# Varying a minibinder against adenosylcobinamide kinase

The target was adenosylcobinamide kinase from Desulfurella.

Target sequence: MKALFIGANKSGKSRLALEYTLKLASKKPYFIATGIPTDEEMKKKIEIHKKDRQNRFITIEEPLEIYRTIKPIEAYKLVDCLSFWVSNMLLNSKEDEILTEAEKISQIENSIFVINEVGAGVIPANELARKFAHYNGLVSQIVAKNSDEVYFCTAGLSLKVK

Starting binder: RKTLQELVMESFESLLKEMDDDDDEETWTDAYLLFFEQVAANYQPADGSFSGMSGENFDEEALKKAAEKAKEEFKKEFDKVYRQ

The predicted pose of the binder on its target:
Amino acid sequence: MKALFIGANKSGKSRLALEYTLKLASKKPYFIATGIPTDEEMKKKIEIHKKDRQNRFITIEEPLEIYRTIKPIEAYKLVDCLSFWVSNMLLNSKEDEILTEAEKISQIENSIFVINEVGAGVIPANELARKFAHYNGLVSQIVAKNSDEVYFCTAGLSLKVK
Amino acid sequence: RKTLQELVMESFESLLKEMDDDDDEETWTDAYLLFFEQVAANYQPADGSFSGMSGENFDEEALKKAAEKAKEEFKKEFDKVYRQ
């Protein structure tokens, strides 16, 4: 089964997606972390939160090559998040690969995806900001189209919209 | 030379240290994306190009200015919304 969780800041999207992944999983699921801190103090703070997840998930840190990473995994995979991944792709000169990779990623069974809701009617003035909103929006559409279920998250609650 | 991604991430991590906040995983990734959007919005290369920031083709001084402005905007928005 494939599902997408969409939400803005503080929507609860990551927690709701995590709980749903655990509900669906029969084997220990994977957590695919797309945001990777570089500072040692930051790493320590994240490691505290990671301990809770570590007991229940196998964590893979993968900022760029999501498809290659999740394709061989049979167990459920929680990818948190695709918006961070889009930012990584843009900052690493991989803009031309984003949509093709999103299409491939979205077809992998037993995958739960998290994406941030960006550009809710706001048109950014700068080219990079416009590209981020543009690709984040297109990736959302690709993944939602290929997912079995789509959840909109707000105020710590989810609404099934597909 | 540091990559564009390394510079953006280091600037964000410096901002979080200044705020001295205990964030959960969802909060810090959301905060990063907000910061990234502010850096992108404030990036104004000296030659006036709008080719954007990508790979090795970026104006490091313009990026530093954008990151400092993004920190100011982030703190203002964070205080208004989250009441720190």

All structures and binding outcomes here were predicted by a computer model, and none was measured.

## Helix 2 and the segments beyond it

The first candidate, L33K+Y82S, changed binder Leu33, which lay against the target's Ser83 and Asn116, and binder Tyr82, which rested on target Lys10. Predicted affinity fell sharply, and the binder could not be placed reliably. Burying a charge or losing an aromatic ring could have been responsible.

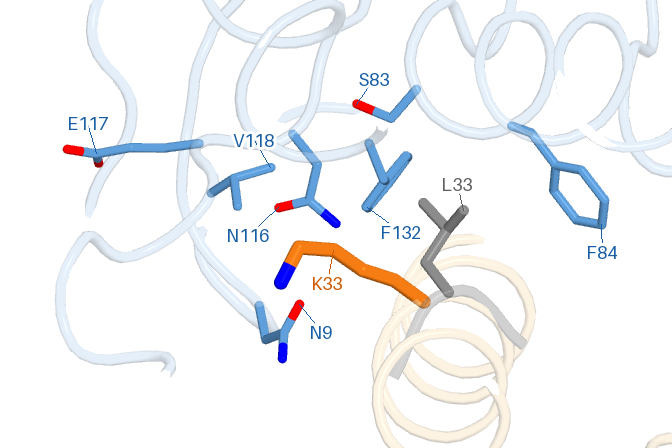
L33K near target Ser83, Phe84 and Asn116, with the old side chain gray, the new one orange and target residues blue. These views use one predicted model apiece and draw its polar contacts as dashes; the discussion ignores those that don't recur across predictions.

A41S+S54G altered two marginal contacts: Ala41 grazed target Asn126 and Ala129, and Ser54 grazed target Leu90 and Ser93. The pair was predicted to be tolerated, without gain, and was not kept. Ser41 remained peripheral, while the Gly54 backbone hydrogen-bonded to target Ser93.

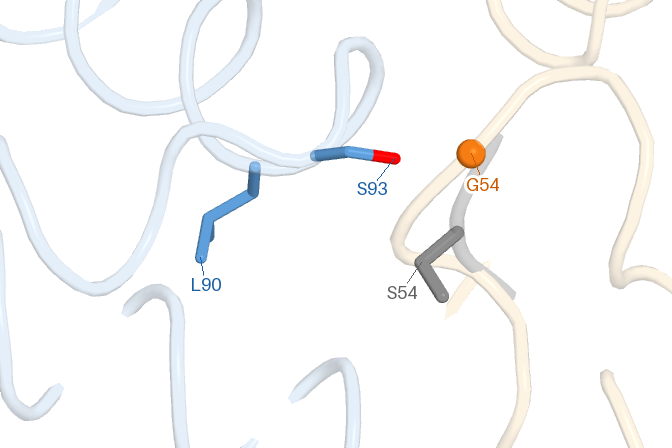
S54G beside target Leu90 and Ser93.

A41Q+Y82F revisited the lightly engaged Ala41 and the ring on target Lys10. The modelled interface improved, making this the running best. Gln41 bonded through its backbone to target Asn126, Phe82 covered target Asn9 and Lys10, and binder Val81 also reached Asn9. Either site may have supplied the gain.

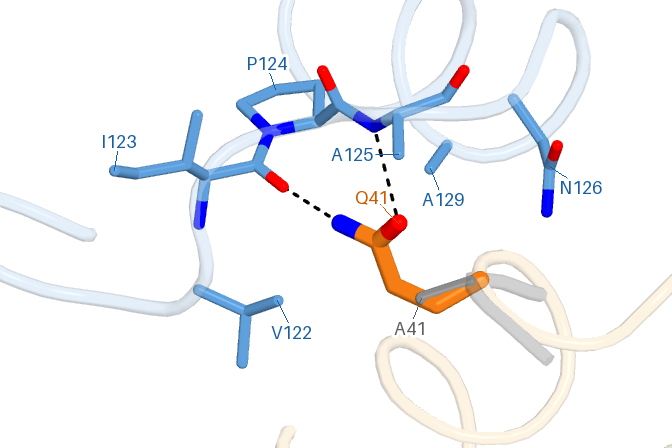
A41Q among target Pro124, Ala125, Asn126 and Ala129.

## The acidic side chains of helices 1 and 2

In E13K+L16S, both original residues touched target Met42, and Glu13 also lay along the target's Pro37 to Asp39 loop, hydrogen-bonding to Thr38. This candidate was predicted to bind more weakly. Lys13 formed a salt bridge to target Asp39, but binder Lys17 lost its own, the Thr38 bonds disappeared, and Ser16 scarcely reached Met42. The new charge pair apparently could not repay those losses.

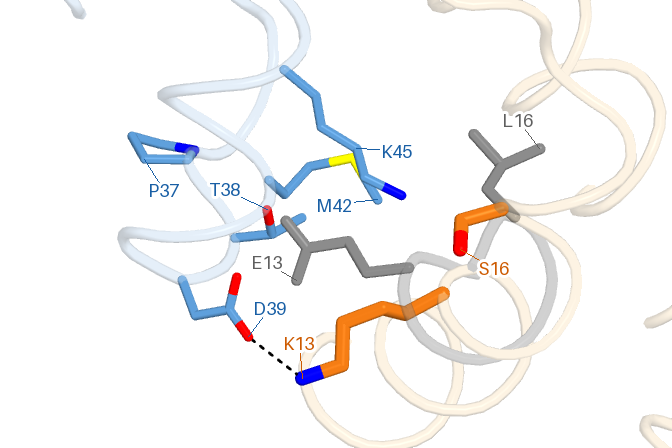
E13K+L16S facing target Thr38, Asp39 and Met42.

Next came E26D+E37W. Glu26 had bonded to the backbone of target Gly12 and Lys13 and paired with that lysine's charge, while Glu37 leaned on target Phe132. Predicted affinity hardly moved, so the running best stood. Trp37 spread over a hydrophobic patch including target Val118, Val122 and Phe132, whereas the shorter Asp26 lost its bonds and sat near the like charge of target Asp80. A gain and a loss may have cancelled.

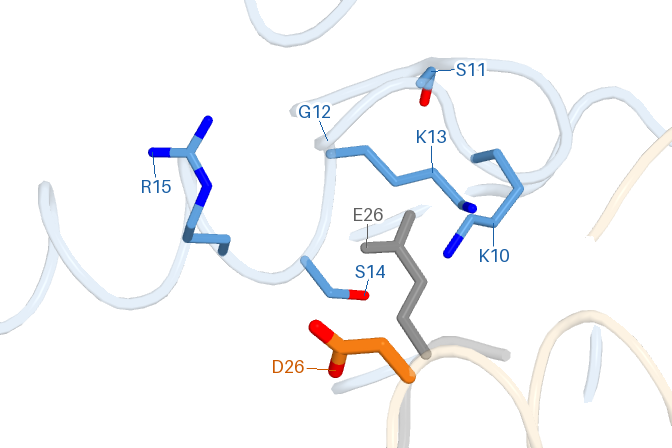
E26D beside target Gly12, Lys13 and Ser14.

E26Q+D30Y replaced the same glutamate along with Asp30, which bonded to the backbone of target Lys10, to Asn116 and to the charge of Lys13. The modelled interface deteriorated severely, leaving no trustworthy pose. Removing both acidic partners of Lys13 was a plausible cause, as was tyrosine's bulk.

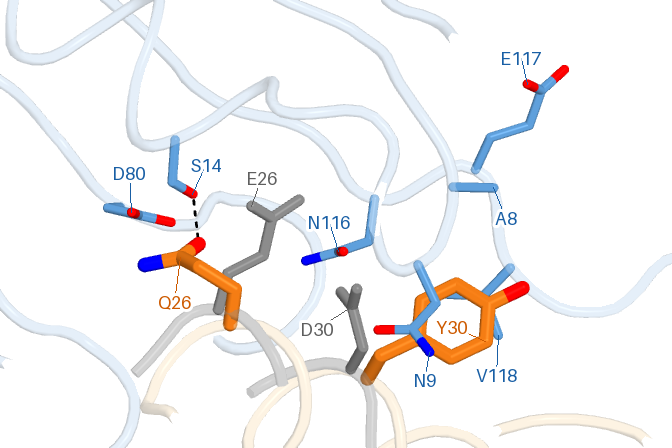
E26Q+D30Y with target Asn9, Ser14, Asp80 and Asn116.

## The binder's loops and flanking helices

G55H+F82Q changed a glycine whose backbone bonded to target Ser93 and the ring lying on target Asn9 and Lys10. Predicted affinity fell. His55 only brushed the target, Gln82 found no lasting partner, and binder Val81 left Asn9, so both sites probably contributed.

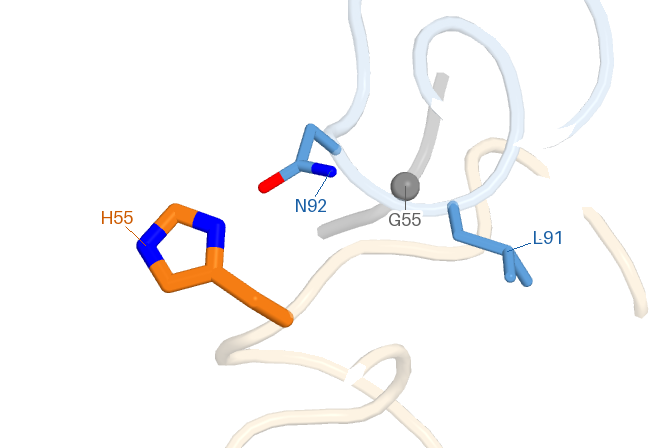
G55H near target Leu91 and Asn92, with the old binder laid onto the new pose.

For W28F+E77Y, Trp28 had only skimmed target Met42 and Ile46 in the running best, and Glu77 had no stable contact. The pair was predicted to be damaging. Phe28 actually packed against target Pro37, Met42, Ile46 and Phe84, and Tyr77 stayed unengaged, so the contacts did not explain the result.

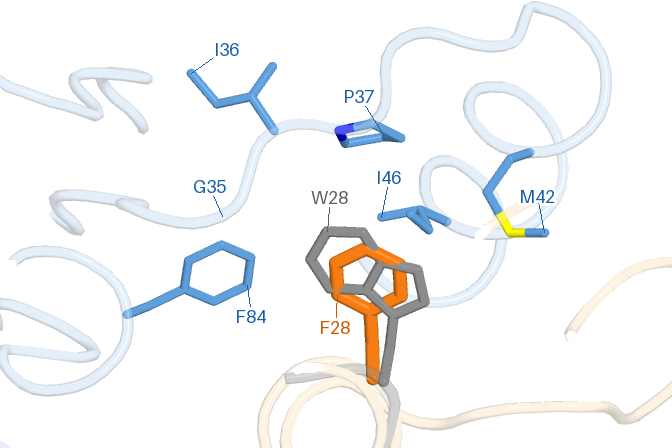
W28F among target Pro37, Met42, Ile46 and Phe84.

L4A+D21E involved Leu4, at the fringe of target Leu91, and Asp21, which held nothing steadily. Predicted to bind more tightly, this candidate became the running best. Ala4 remained marginal and Glu21 just reached target Lys45, while binder Met53 gained contacts with target Leu91 and Ser93. The benefit may have been indirect.

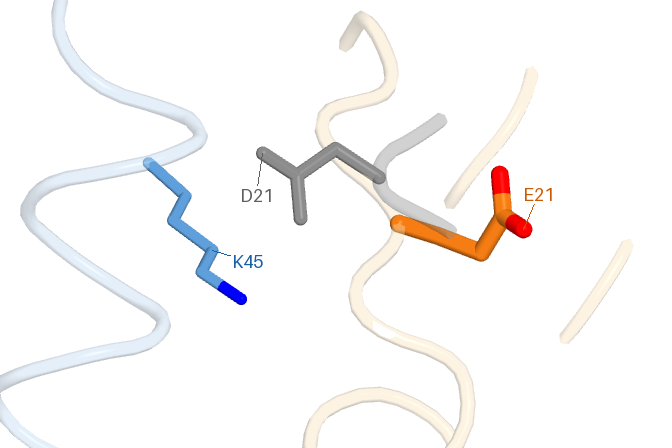
D21E beside target Lys45.

## Around the target's Gly35 to Asp39 loop

E13S+E26T shortened Glu13, bonded to target Thr38 and Asp39, and Glu26, which in this model simply lay against target Ser14. Predicted affinity dropped steeply. Thr26 still touched Ser14, but Ser13 retained only a hydrogen bond to Asp39, suggesting that serine was too short to grip the loop.

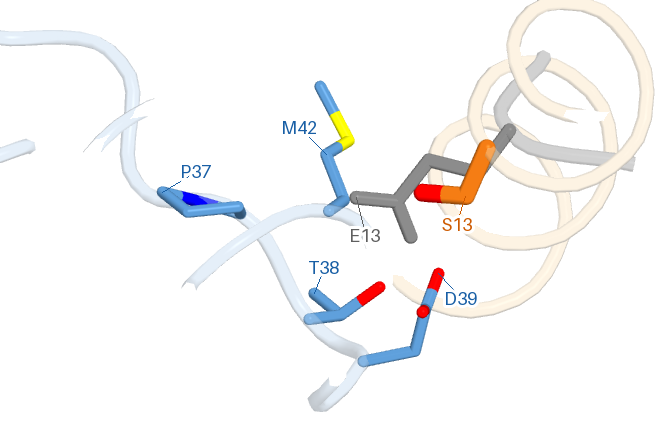
E13S with target Pro37, Thr38, Asp39 and Met42.

In D23L+E25W, Asp23 had been loosely near target Lys45, Ile46 and His49, while Glu25 touched target Ile46 and Lys50 and formed a salt bridge with Arg53. The modelled interface improved, and both mutations were carried forward. Leu23 made little contact, but Trp25 settled against target Phe31, Ala33 and Gly35 and hydrogen-bonded to Asp80. An indole offers a broad surface and a donor, which probably outweighed the lost salt bridge.

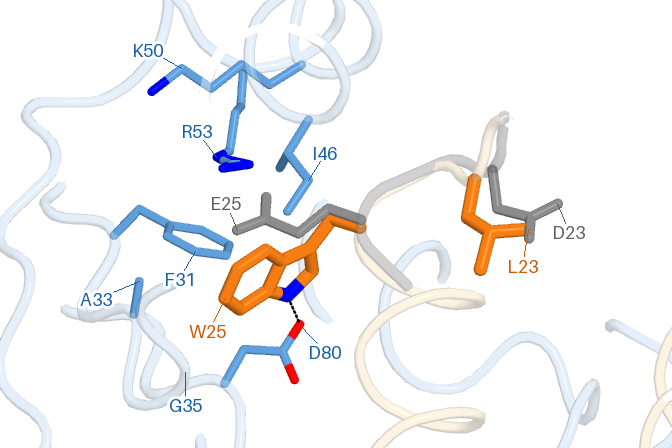
D23L+E25W with target Phe31, Ala33, Gly35, Arg53 and Asp80.

E13K+F36N combined a charge reversal at the loop-binding glutamate with replacement of Phe36, which sat among target Ser87, Leu91, Leu128 and Phe132. It was predicted to bind far more weakly. Lys13 hardly engaged the loop, and Asn36 offered only a hydrogen bond to Ser87. Both a polar anchor and a hydrophobic one seemed to have gone.

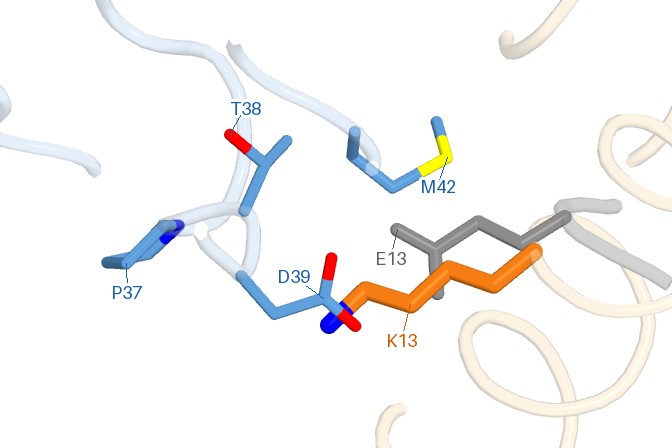
E13K facing target Pro37, Thr38, Asp39 and Met42.

## The target's Asn9 loop and the surface around Phe84

D30Q+F82Q altered two residues that touched target Asn9 and Lys10, with Asp30 also pairing with target Lys13. The combination was predicted to be very damaging. Gln30 kept the Lys10 backbone bond but lacked the salt bridge, and Gln82 again had no steady partner. Charge and aromatic packing may both have mattered here.

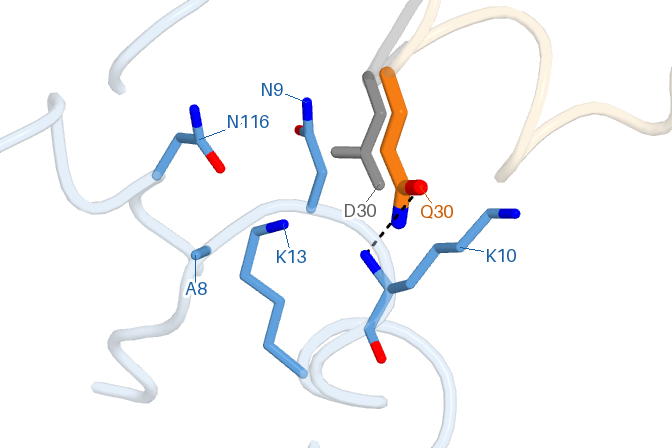
D30Q near target Asn9, Lys10 and Lys13.

E13H+T29W put rings in place of Glu13, on the target's Thr38 loop, and Thr29, against target Phe84. A large fall in predicted affinity followed, and the model found no convincing arrangement. Histidine may have failed to hold the loop, or tryptophan may have crowded Phe84.

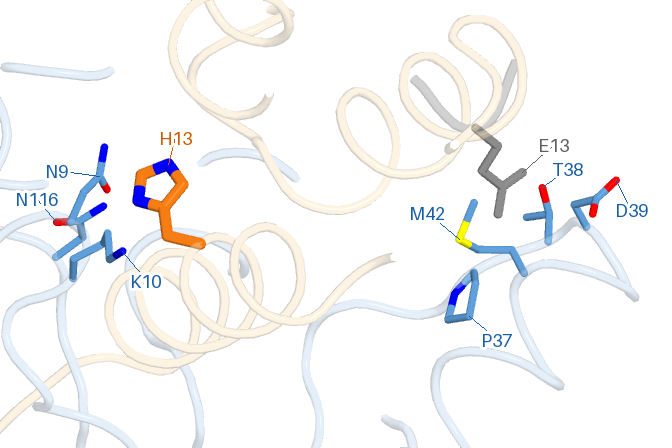
E13H near target Thr38, Asp39 and Met42, with the variant laid onto the earlier design's pose.

Q5L+F36I changed Gln5, hydrogen-bonded to target Asn88 and Asn92, and Phe36 in its largely hydrophobic pocket. The modelled interface deteriorated greatly. Leu5 packed against target Asn88 and Leu91 without the asparagine bonds, and Ile36 held only Leu91. Hydrophobicity alone apparently could not replace the amide's bonds or the ring's reach.

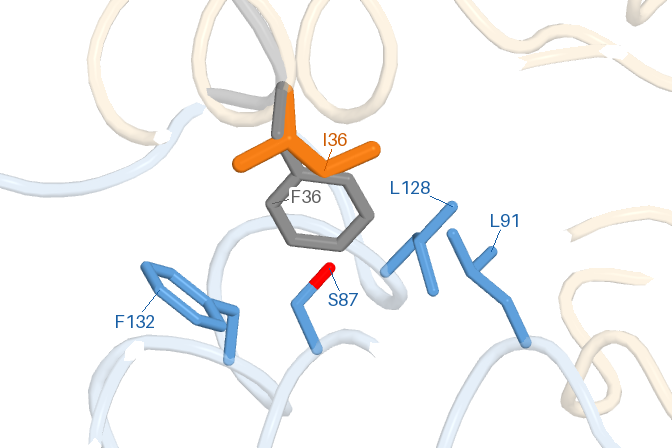
F36I among target Ser87, Leu91, Leu128 and Phe132.

In E26R+F50I, Glu26 had bonded to the backbone of target Gly12 and Lys13, and Phe50 had covered target Glu127, Leu128 and Lys131. Predicted binding was weaker. Arg26 lay against target Ser14 and Arg15 without those bonds, Ile50 merely grazed Glu127, and binder Trp25 lost target Asp80. Arginine's side chain cannot accept bonds from backbone amides, which may explain part of the fall.

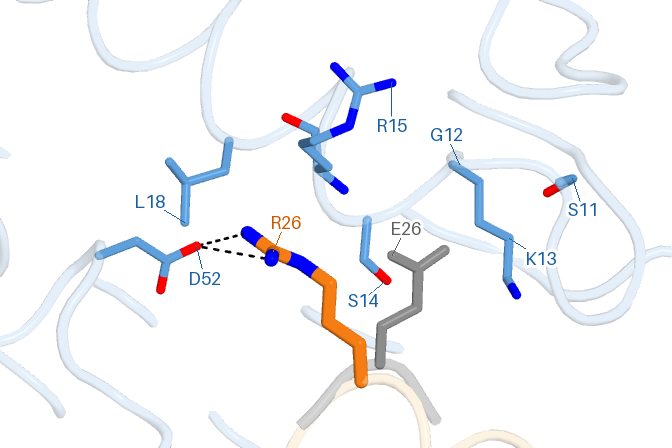
E26R beside target Gly12, Lys13, Ser14 and Arg15.

L33Y+M53K replaced Leu33, seated on target Ser83, Phe84 and Asn116, and Met53, which touched target Leu90 and Leu91 and bonded through its backbone to Ser93. Predicted affinity fell heavily. Tyr33 kept Asn116 but shifted toward target Val118 and Phe132, Lys53 left the leucines, and binder Glu26 lost its bonds to the target backbone. The larger ring may have displaced helix 2, and lysine probably suited the leucine patch poorly.

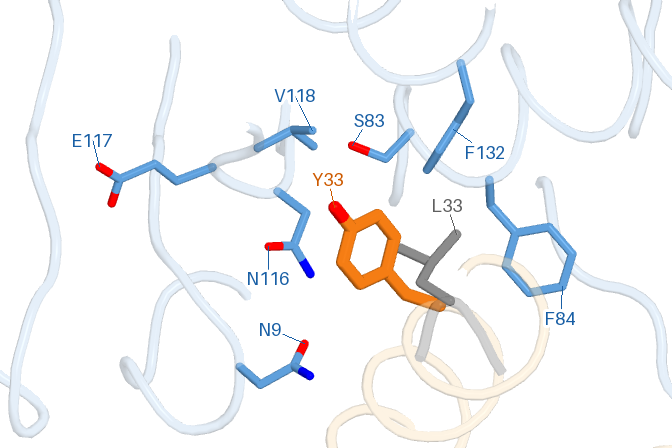
L33Y with target Ser83, Phe84, Asn116, Val118 and Phe132.

## The whole interface

The best design combined L4A+D21E+D23L+E25W+A41Q+Y82F. Its interface was modelled confidently, and it was predicted to bind far more tightly than the start.

Final binder: RKTAQELVMESFESLLKEMDEDLDWETWTDAYLLFFEQVAQNYQPADGSFSGMSGENFDEEALKKAAEKAKEEFKKEFDKVFRQ

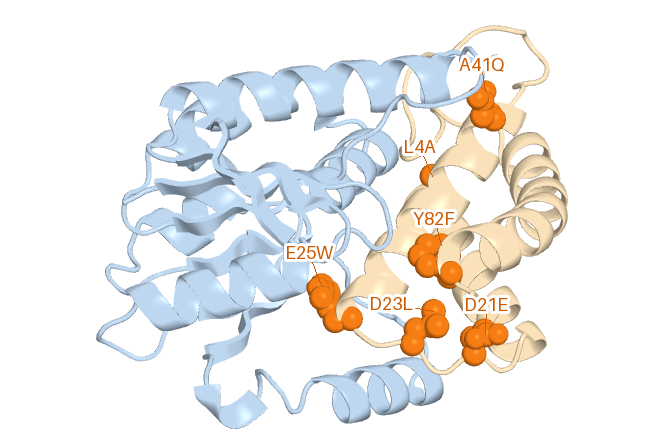
The final complex, with the target pale blue, the binder pale orange and side chains that differ from the start as orange spheres.

Because mutations came in pairs, preferences at single positions remained inferences. The predictions favored acidic binder residues at two target loops: Glu13 against Thr38 and Asp39, and Glu26 and Asp30 against the stretch from Asn9 to Lys13. For packing, they favored binder Trp25 by target Phe31 and Asp80, a leucine at 33 by target Phe84, Phe36 between target Leu91 and Phe132, and Phe82 on target Asn9 and Lys10. Binder Phe50 and Met53 added nonpolar cover, while Gln5 and Gln41 supplied hydrogen bonds.

The modelled interface fared worse in pairs that replaced Glu13, removed the negative charge at 26 or 30, put lysine or tyrosine at 33, enlarged Thr29, or took the ring from 36, 50 or 82. The predictions also favored leaving binder Trp28 and Gly55 alone.